The target is 3-dehydroquinate dehydratase from Tsukamurella. Its binding site spans helices and loops, with both charged and hydrophobic side chains, and faces the second and third helices of a 77-residue minibinder.

Target sequence: MIRESDAHGVGQLSHFRCRGGRYSGAMGPRILVLNGPNLNMLGVRQPQVYGDNSYADIVEICRKAASERSAEVEVRQTNDESELLGWIHAVARERNFSAIVINPAAWTHTSVALADALVIPEVPIIEVHISNVHAREPFRHHSYVSPIAAGVIAGFGPAGYRYAVDRAVDLS

Starting binder sequence: GREELLERREALLERMEELIEEVEDEDFKEEVEEVVEAMKQSLEYAEDFERAMEFIEEQFELLAESVEAQREALANQ

Every structure and every effect on binding here comes from computation, not experiment. Each variant makes one or two swaps in the running best binder, and these carry forward only if predicted binding improves.

With Met39Leu and Ser42Asp, would the binder hold the target more firmly? No, far less firmly, the model predicts. Binder Met39 rests against target Thr110, while Ser42 hydrogen-bonds to the target's Glu81 and Thr110. The variant has no reliable placement. An aspartate beside Glu81 may be repelled, though neither swap is tested alone.

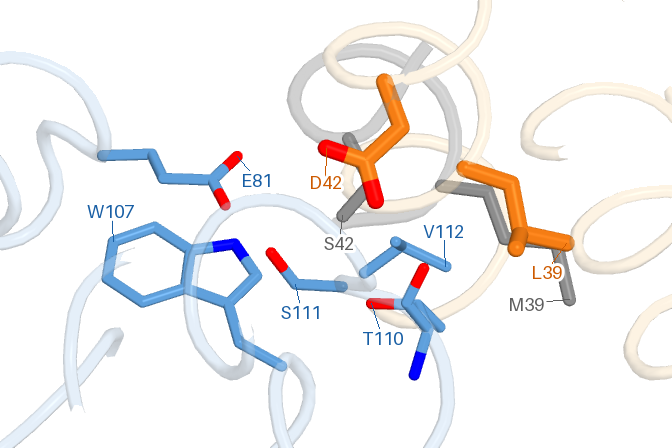
Ser42Asp and Met39Leu, with old side chains in gray, new ones in orange, and target residues including Glu81 and Thr110 in blue. Dashes in these pictures mark polar contacts in a single prediction; the description keeps to bonds found in a majority of the models.

Consider Leu63Glu: does it raise, lower or preserve binding? It lowers predicted binding sharply. Binder Leu63 lies against target Phe139, and with glutamate the model finds no convincing bound arrangement. A charge probably suits this aromatic surface poorly.

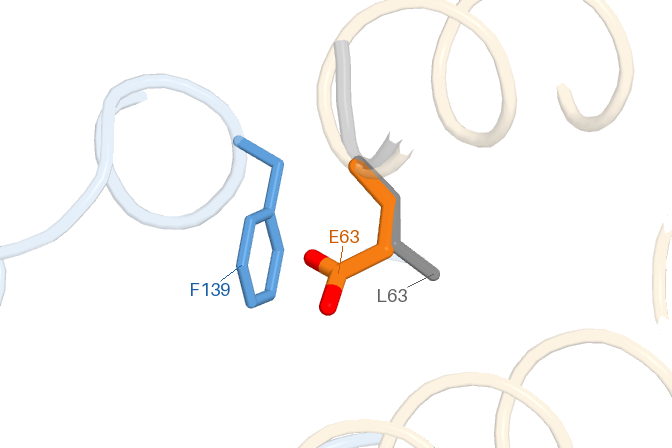
Leu63Glu, overlaid on the earlier pose beside target Phe139.

How would you describe the impact of Glu31Asp with Gln59Leu? Positive, by prediction, making this the running best. The shorter Asp31 keeps salt bridges to target Arg136 and Arg140. Leu59 trades hydrogen bonds to the target backbone for packing against the target's His109, Thr110 and Phe139. Covering that patch with a nonpolar side chain may help, but the gain belongs to the pair.

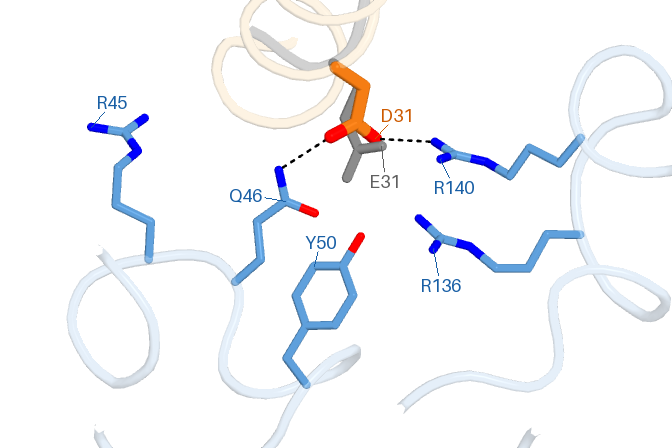
Glu31Asp among target Arg45, Gln46, Arg136 and Arg140.

What does Ala38Ser mean for binding? Greatly reduced binding is expected. Both side chains touch target Ala106 and Thr110, though binder Ser42 loses contact with target Ser111. The contacts explain little; perhaps burying a hydroxyl without a hydrogen-bond partner is costly.

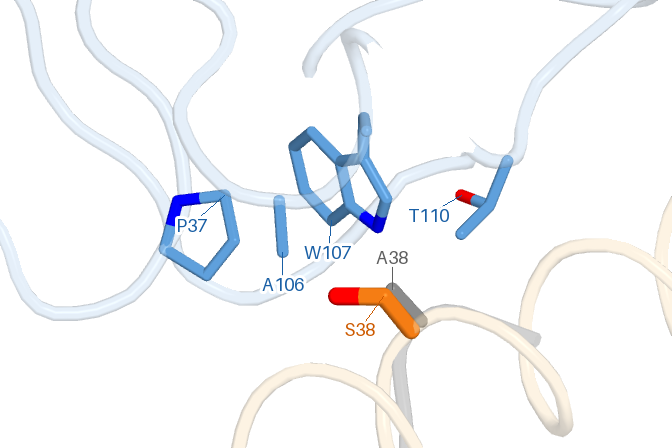
Ala38Ser near target Ala106, Trp107 and Thr110.

Can I make Asp27Ala and Glu30Leu without losing binding? No, predicted binding drops steeply. Binder Asp27 hydrogen-bonds to target Gln46 and Gln48, and binder Glu30 pairs with target Arg45. Their nonpolar replacements only graze this polar loop, and binder Ser42 also loses its hydrogen bonds to target Glu81.

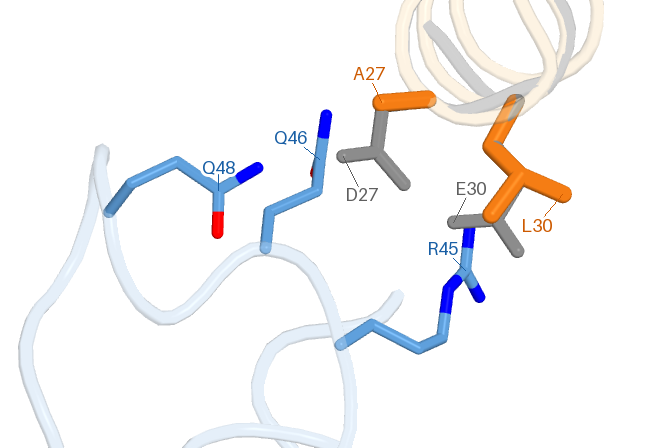
Asp27Ala and Glu30Leu beside target Arg45, Gln46 and Gln48.

Would Leu63Met give a firmer hold? Yes, the modelled hold is firmer, and this becomes the running best. Methionine meets target Phe139 just as leucine does. With no new partner to explain the gain, one possibility is that its flexible side chain fits the ring better.

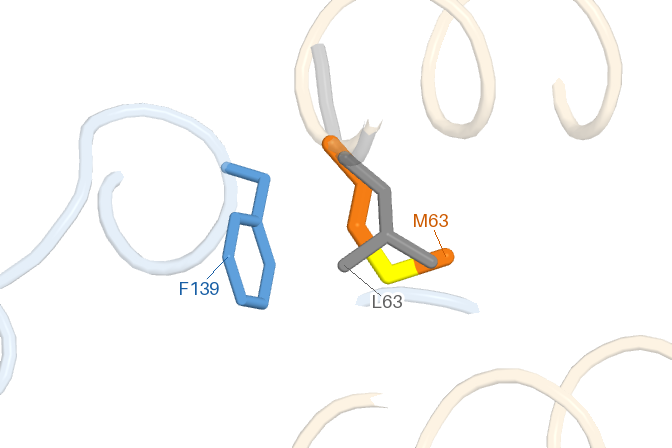
Leu63Met beside target Phe139.

Take Gln41Tyr with Ser42Thr: does binding rise, fall or hold? It falls a long way in the model. The original pair hydrogen-bonds to target Asn79, Glu81 and Thr110, and the variant cannot be placed with confidence. The added ring or methyl group may crowd that network.

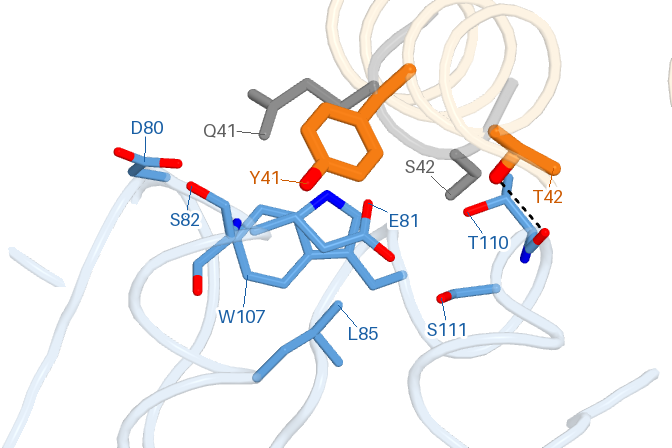
Ser42Thr and Gln41Tyr near target Glu81, Trp107 and Thr110.

What is the impact of Leu59Tyr? Negative, according to the prediction. Tyrosine keeps leucine's contacts with target His109, Thr110 and Phe139 and adds a hydrogen bond to the Phe139 backbone. However, binder Ala38 loses touch with target Thr110, suggesting that the larger ring disturbs the fit nearby.

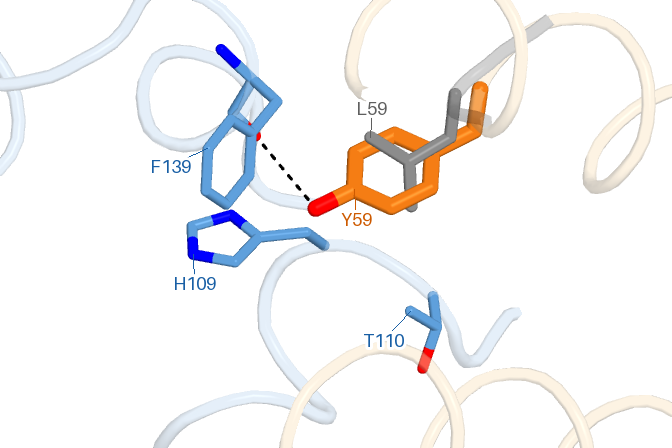
Leu59Tyr with target His109, Thr110 and Phe139.

How would you sum up Glu34Trp with Ser66Tyr? Computed binding is much reduced. Trp34 reaches target Pro37 and Asn79 but gives up the salt bridge to target Arg45, while Tyr66 adds contact with target Pro138. The extra packing apparently cannot repay the lost charge pair or the added bulk.

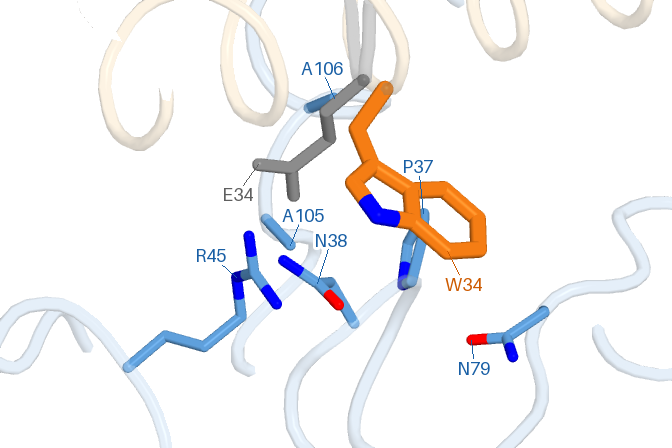
Glu34Trp near target Pro37, Asn38, Arg45 and Asn79.

Can Asp31Glu and Leu59Arg go in at no cost to binding? No, binding is expected to drop. Glu31 gains a hydrogen bond to target Tyr50 but lacks the salt bridge to target Arg45 that Asp31 makes in the running best. Arg59 touches target His109 and His142 but leaves the target's Thr110 and Phe139, which may sacrifice useful hydrophobic packing.

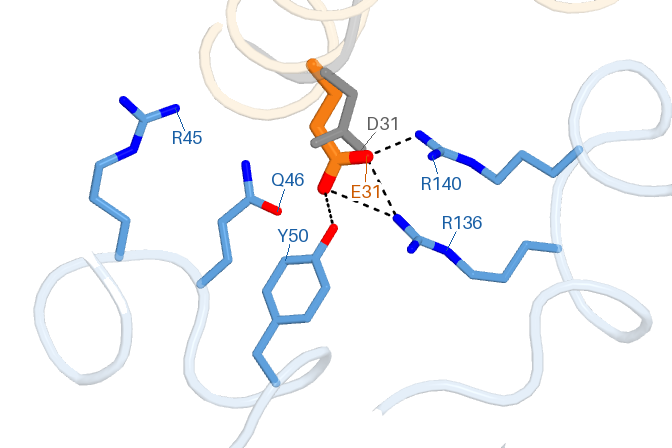
Asp31Glu among target Arg45, Tyr50, Arg136 and Arg140.

Would the binder grip more firmly with Leu59Gly and Ser66Thr? No, its predicted grip is far weaker. Thr66 keeps serine's contacts with target Glu137 and Phe139, but Gly59 loses nearly all of leucine's packing. Glycine also tends to destabilise helices, making it a plausible but unproven cause.

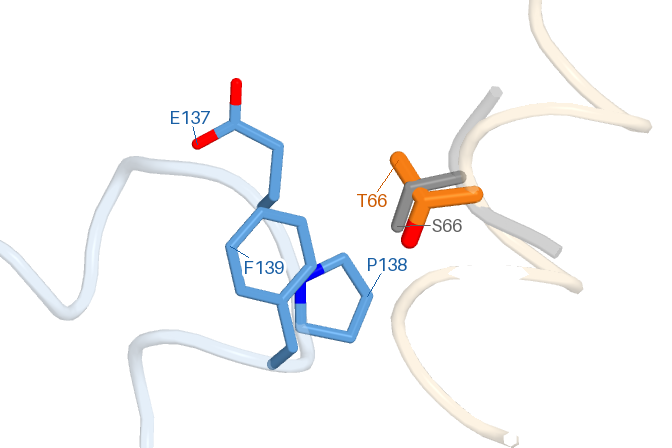
Ser66Thr beside target Glu137, Pro138 and Phe139.

Consider Ala38Ser with Gln41Thr: is binding raised, lowered or preserved? It is greatly lowered in the model, which yields no dependable pose. Ala38Ser already fares badly alone, and threonine may be too short to reproduce the hydrogen bonds from binder Gln41 to the backbone of target Asn79 and Glu81.

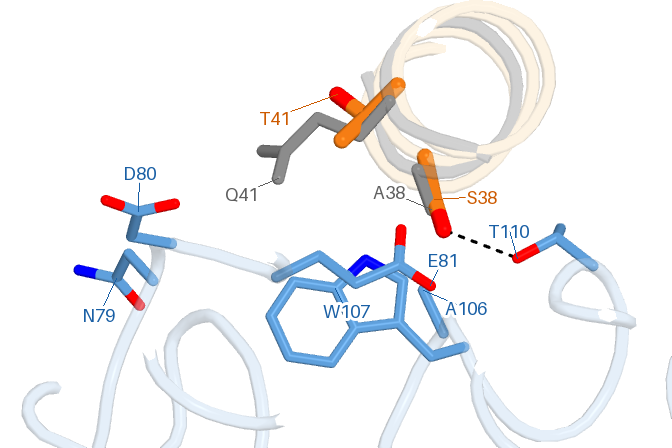
Ala38Ser and Gln41Thr near target Asn79, Glu81, Ala106 and Thr110.

What effect do Asp31Trp and Ala38Gln have? A strongly negative one is predicted, and the binder's placement becomes uncertain. Tryptophan removes the charge facing target Arg45, Arg136 and Arg140, while glutamine may not fit alanine's space against target Ala106 and Thr110.

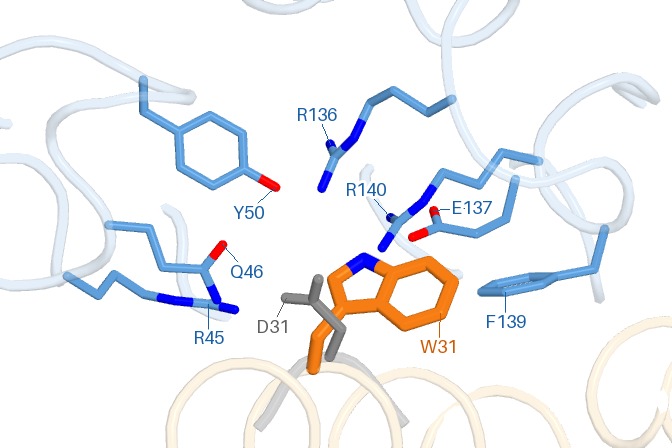
Asp31Trp, overlaid on the earlier pose among target Arg45, Arg136 and Arg140.

What is the consequence of Phe28Lys with Leu59Ile? Predicted binding is reduced. Lys28 forms a salt bridge to target Glu137 but gives up packing against target Phe139. Ile59, branched closer to the backbone than leucine, keeps Phe139 but loses target His109 and Thr110. Either loss could outweigh the new charge pair.

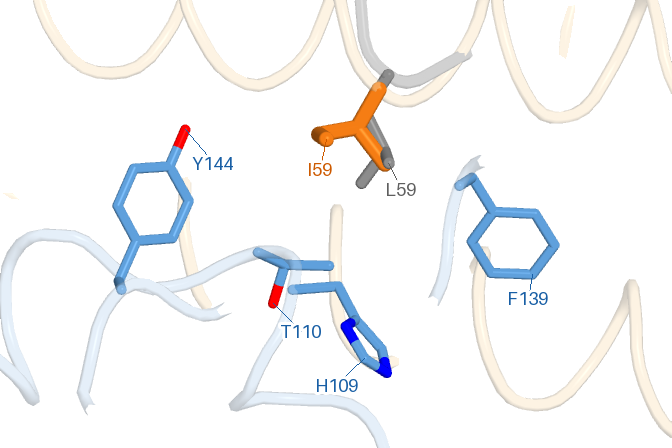
Leu59Ile with target His109, Thr110, Phe139 and Tyr144.

Can I introduce Ser66Asn without losing binding? No, a large drop is predicted. Serine sits against target Glu137 and Phe139, whereas asparagine makes no lasting contact. Farther away, binder Asp27 loses target Gln46 and binder Asp31 loses target Arg45, so the larger side chain may shift the binder.

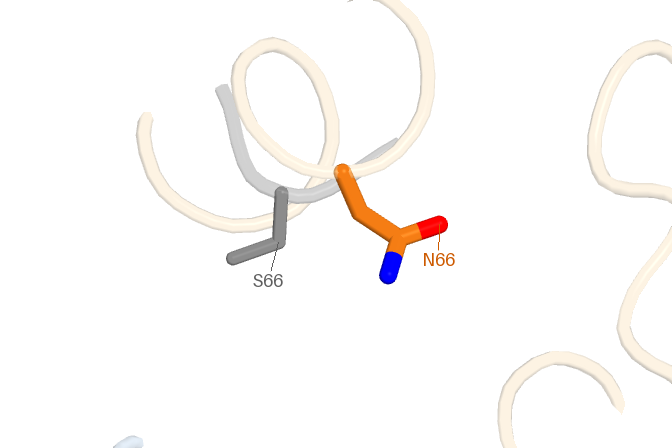
Ser66Asn, with the old binder overlaid on the new pose and no target residue near enough to draw.

Would Phe28Ile make the binder hold on more firmly? No, less firmly, by computation. Phenylalanine lies against target Glu137 and Phe139, but isoleucine finds no steady partner, probably because it lacks the ring's reach and flat face.

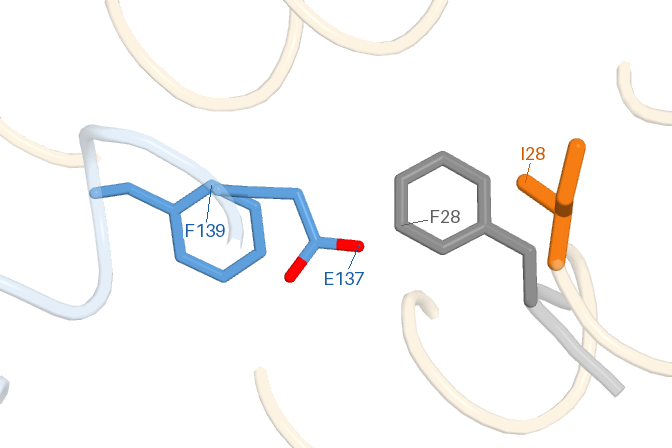
Phe28Ile beside target Glu137 and Phe139.

Take Val35Met with Phe55Val: do they raise, lower or preserve binding? They raise predicted binding, and both are kept. Binder Val35 only brushes the target, whereas Met35 packs against target Ala106, His109 and Phe139. Binder position 55 exchanges target Val112 for Tyr144. Methionine may fill spare space, though its contribution is not isolated.

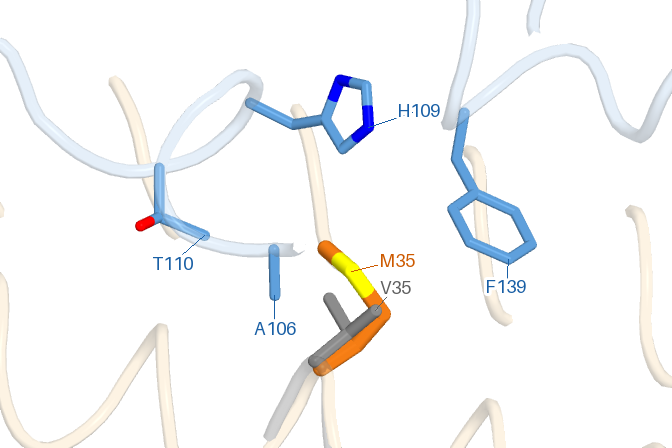
Val35Met among target Ala106, His109, Thr110 and Phe139.

That variant is the best overall, with far better predicted binding than the start and a confidently modelled interface. It carries Glu31Asp, Val35Met, Phe55Val, Gln59Leu and Leu63Met.

Final binder sequence: GREELLERREALLERMEELIEEVEDEDFKEDVEEMVEAMKQSLEYAEDFERAMEVIEELFELMAESVEAQREALANQ

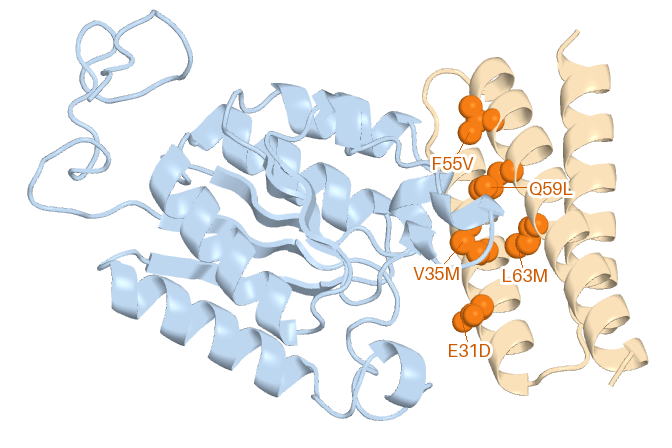
The final complex, with the target in pale blue, the binder in pale orange and side chains that differ from the start as orange spheres.

The predictions favor a hydrophobic cluster around target Phe139, supplied by binder Phe28, Met35, Leu59, Leu62 and Met63. Shape matters within it: phenylalanine beats isoleucine at 28, leucine beats tyrosine at 59, and methionine beats leucine at 63, where glutamate is very costly.

Beside this cluster, they favor acidic binder residues at 31 and 34 facing the target's arginines, and keeping binder Asp27 and Glu30 along the loop bearing target Arg45 and Gln46. Binder Gln41 and Ser42 supply the hydrogen bonds around target Glu81. Evidence for these polar positions comes from paired swaps, so their individual roles are less certain.

The predictions also favor keeping binder Ala38, Ser42 and Ser66 small. Avoid added bulk there, polarity at binder position 38, and trading away the packing around target Phe139 for a new charge.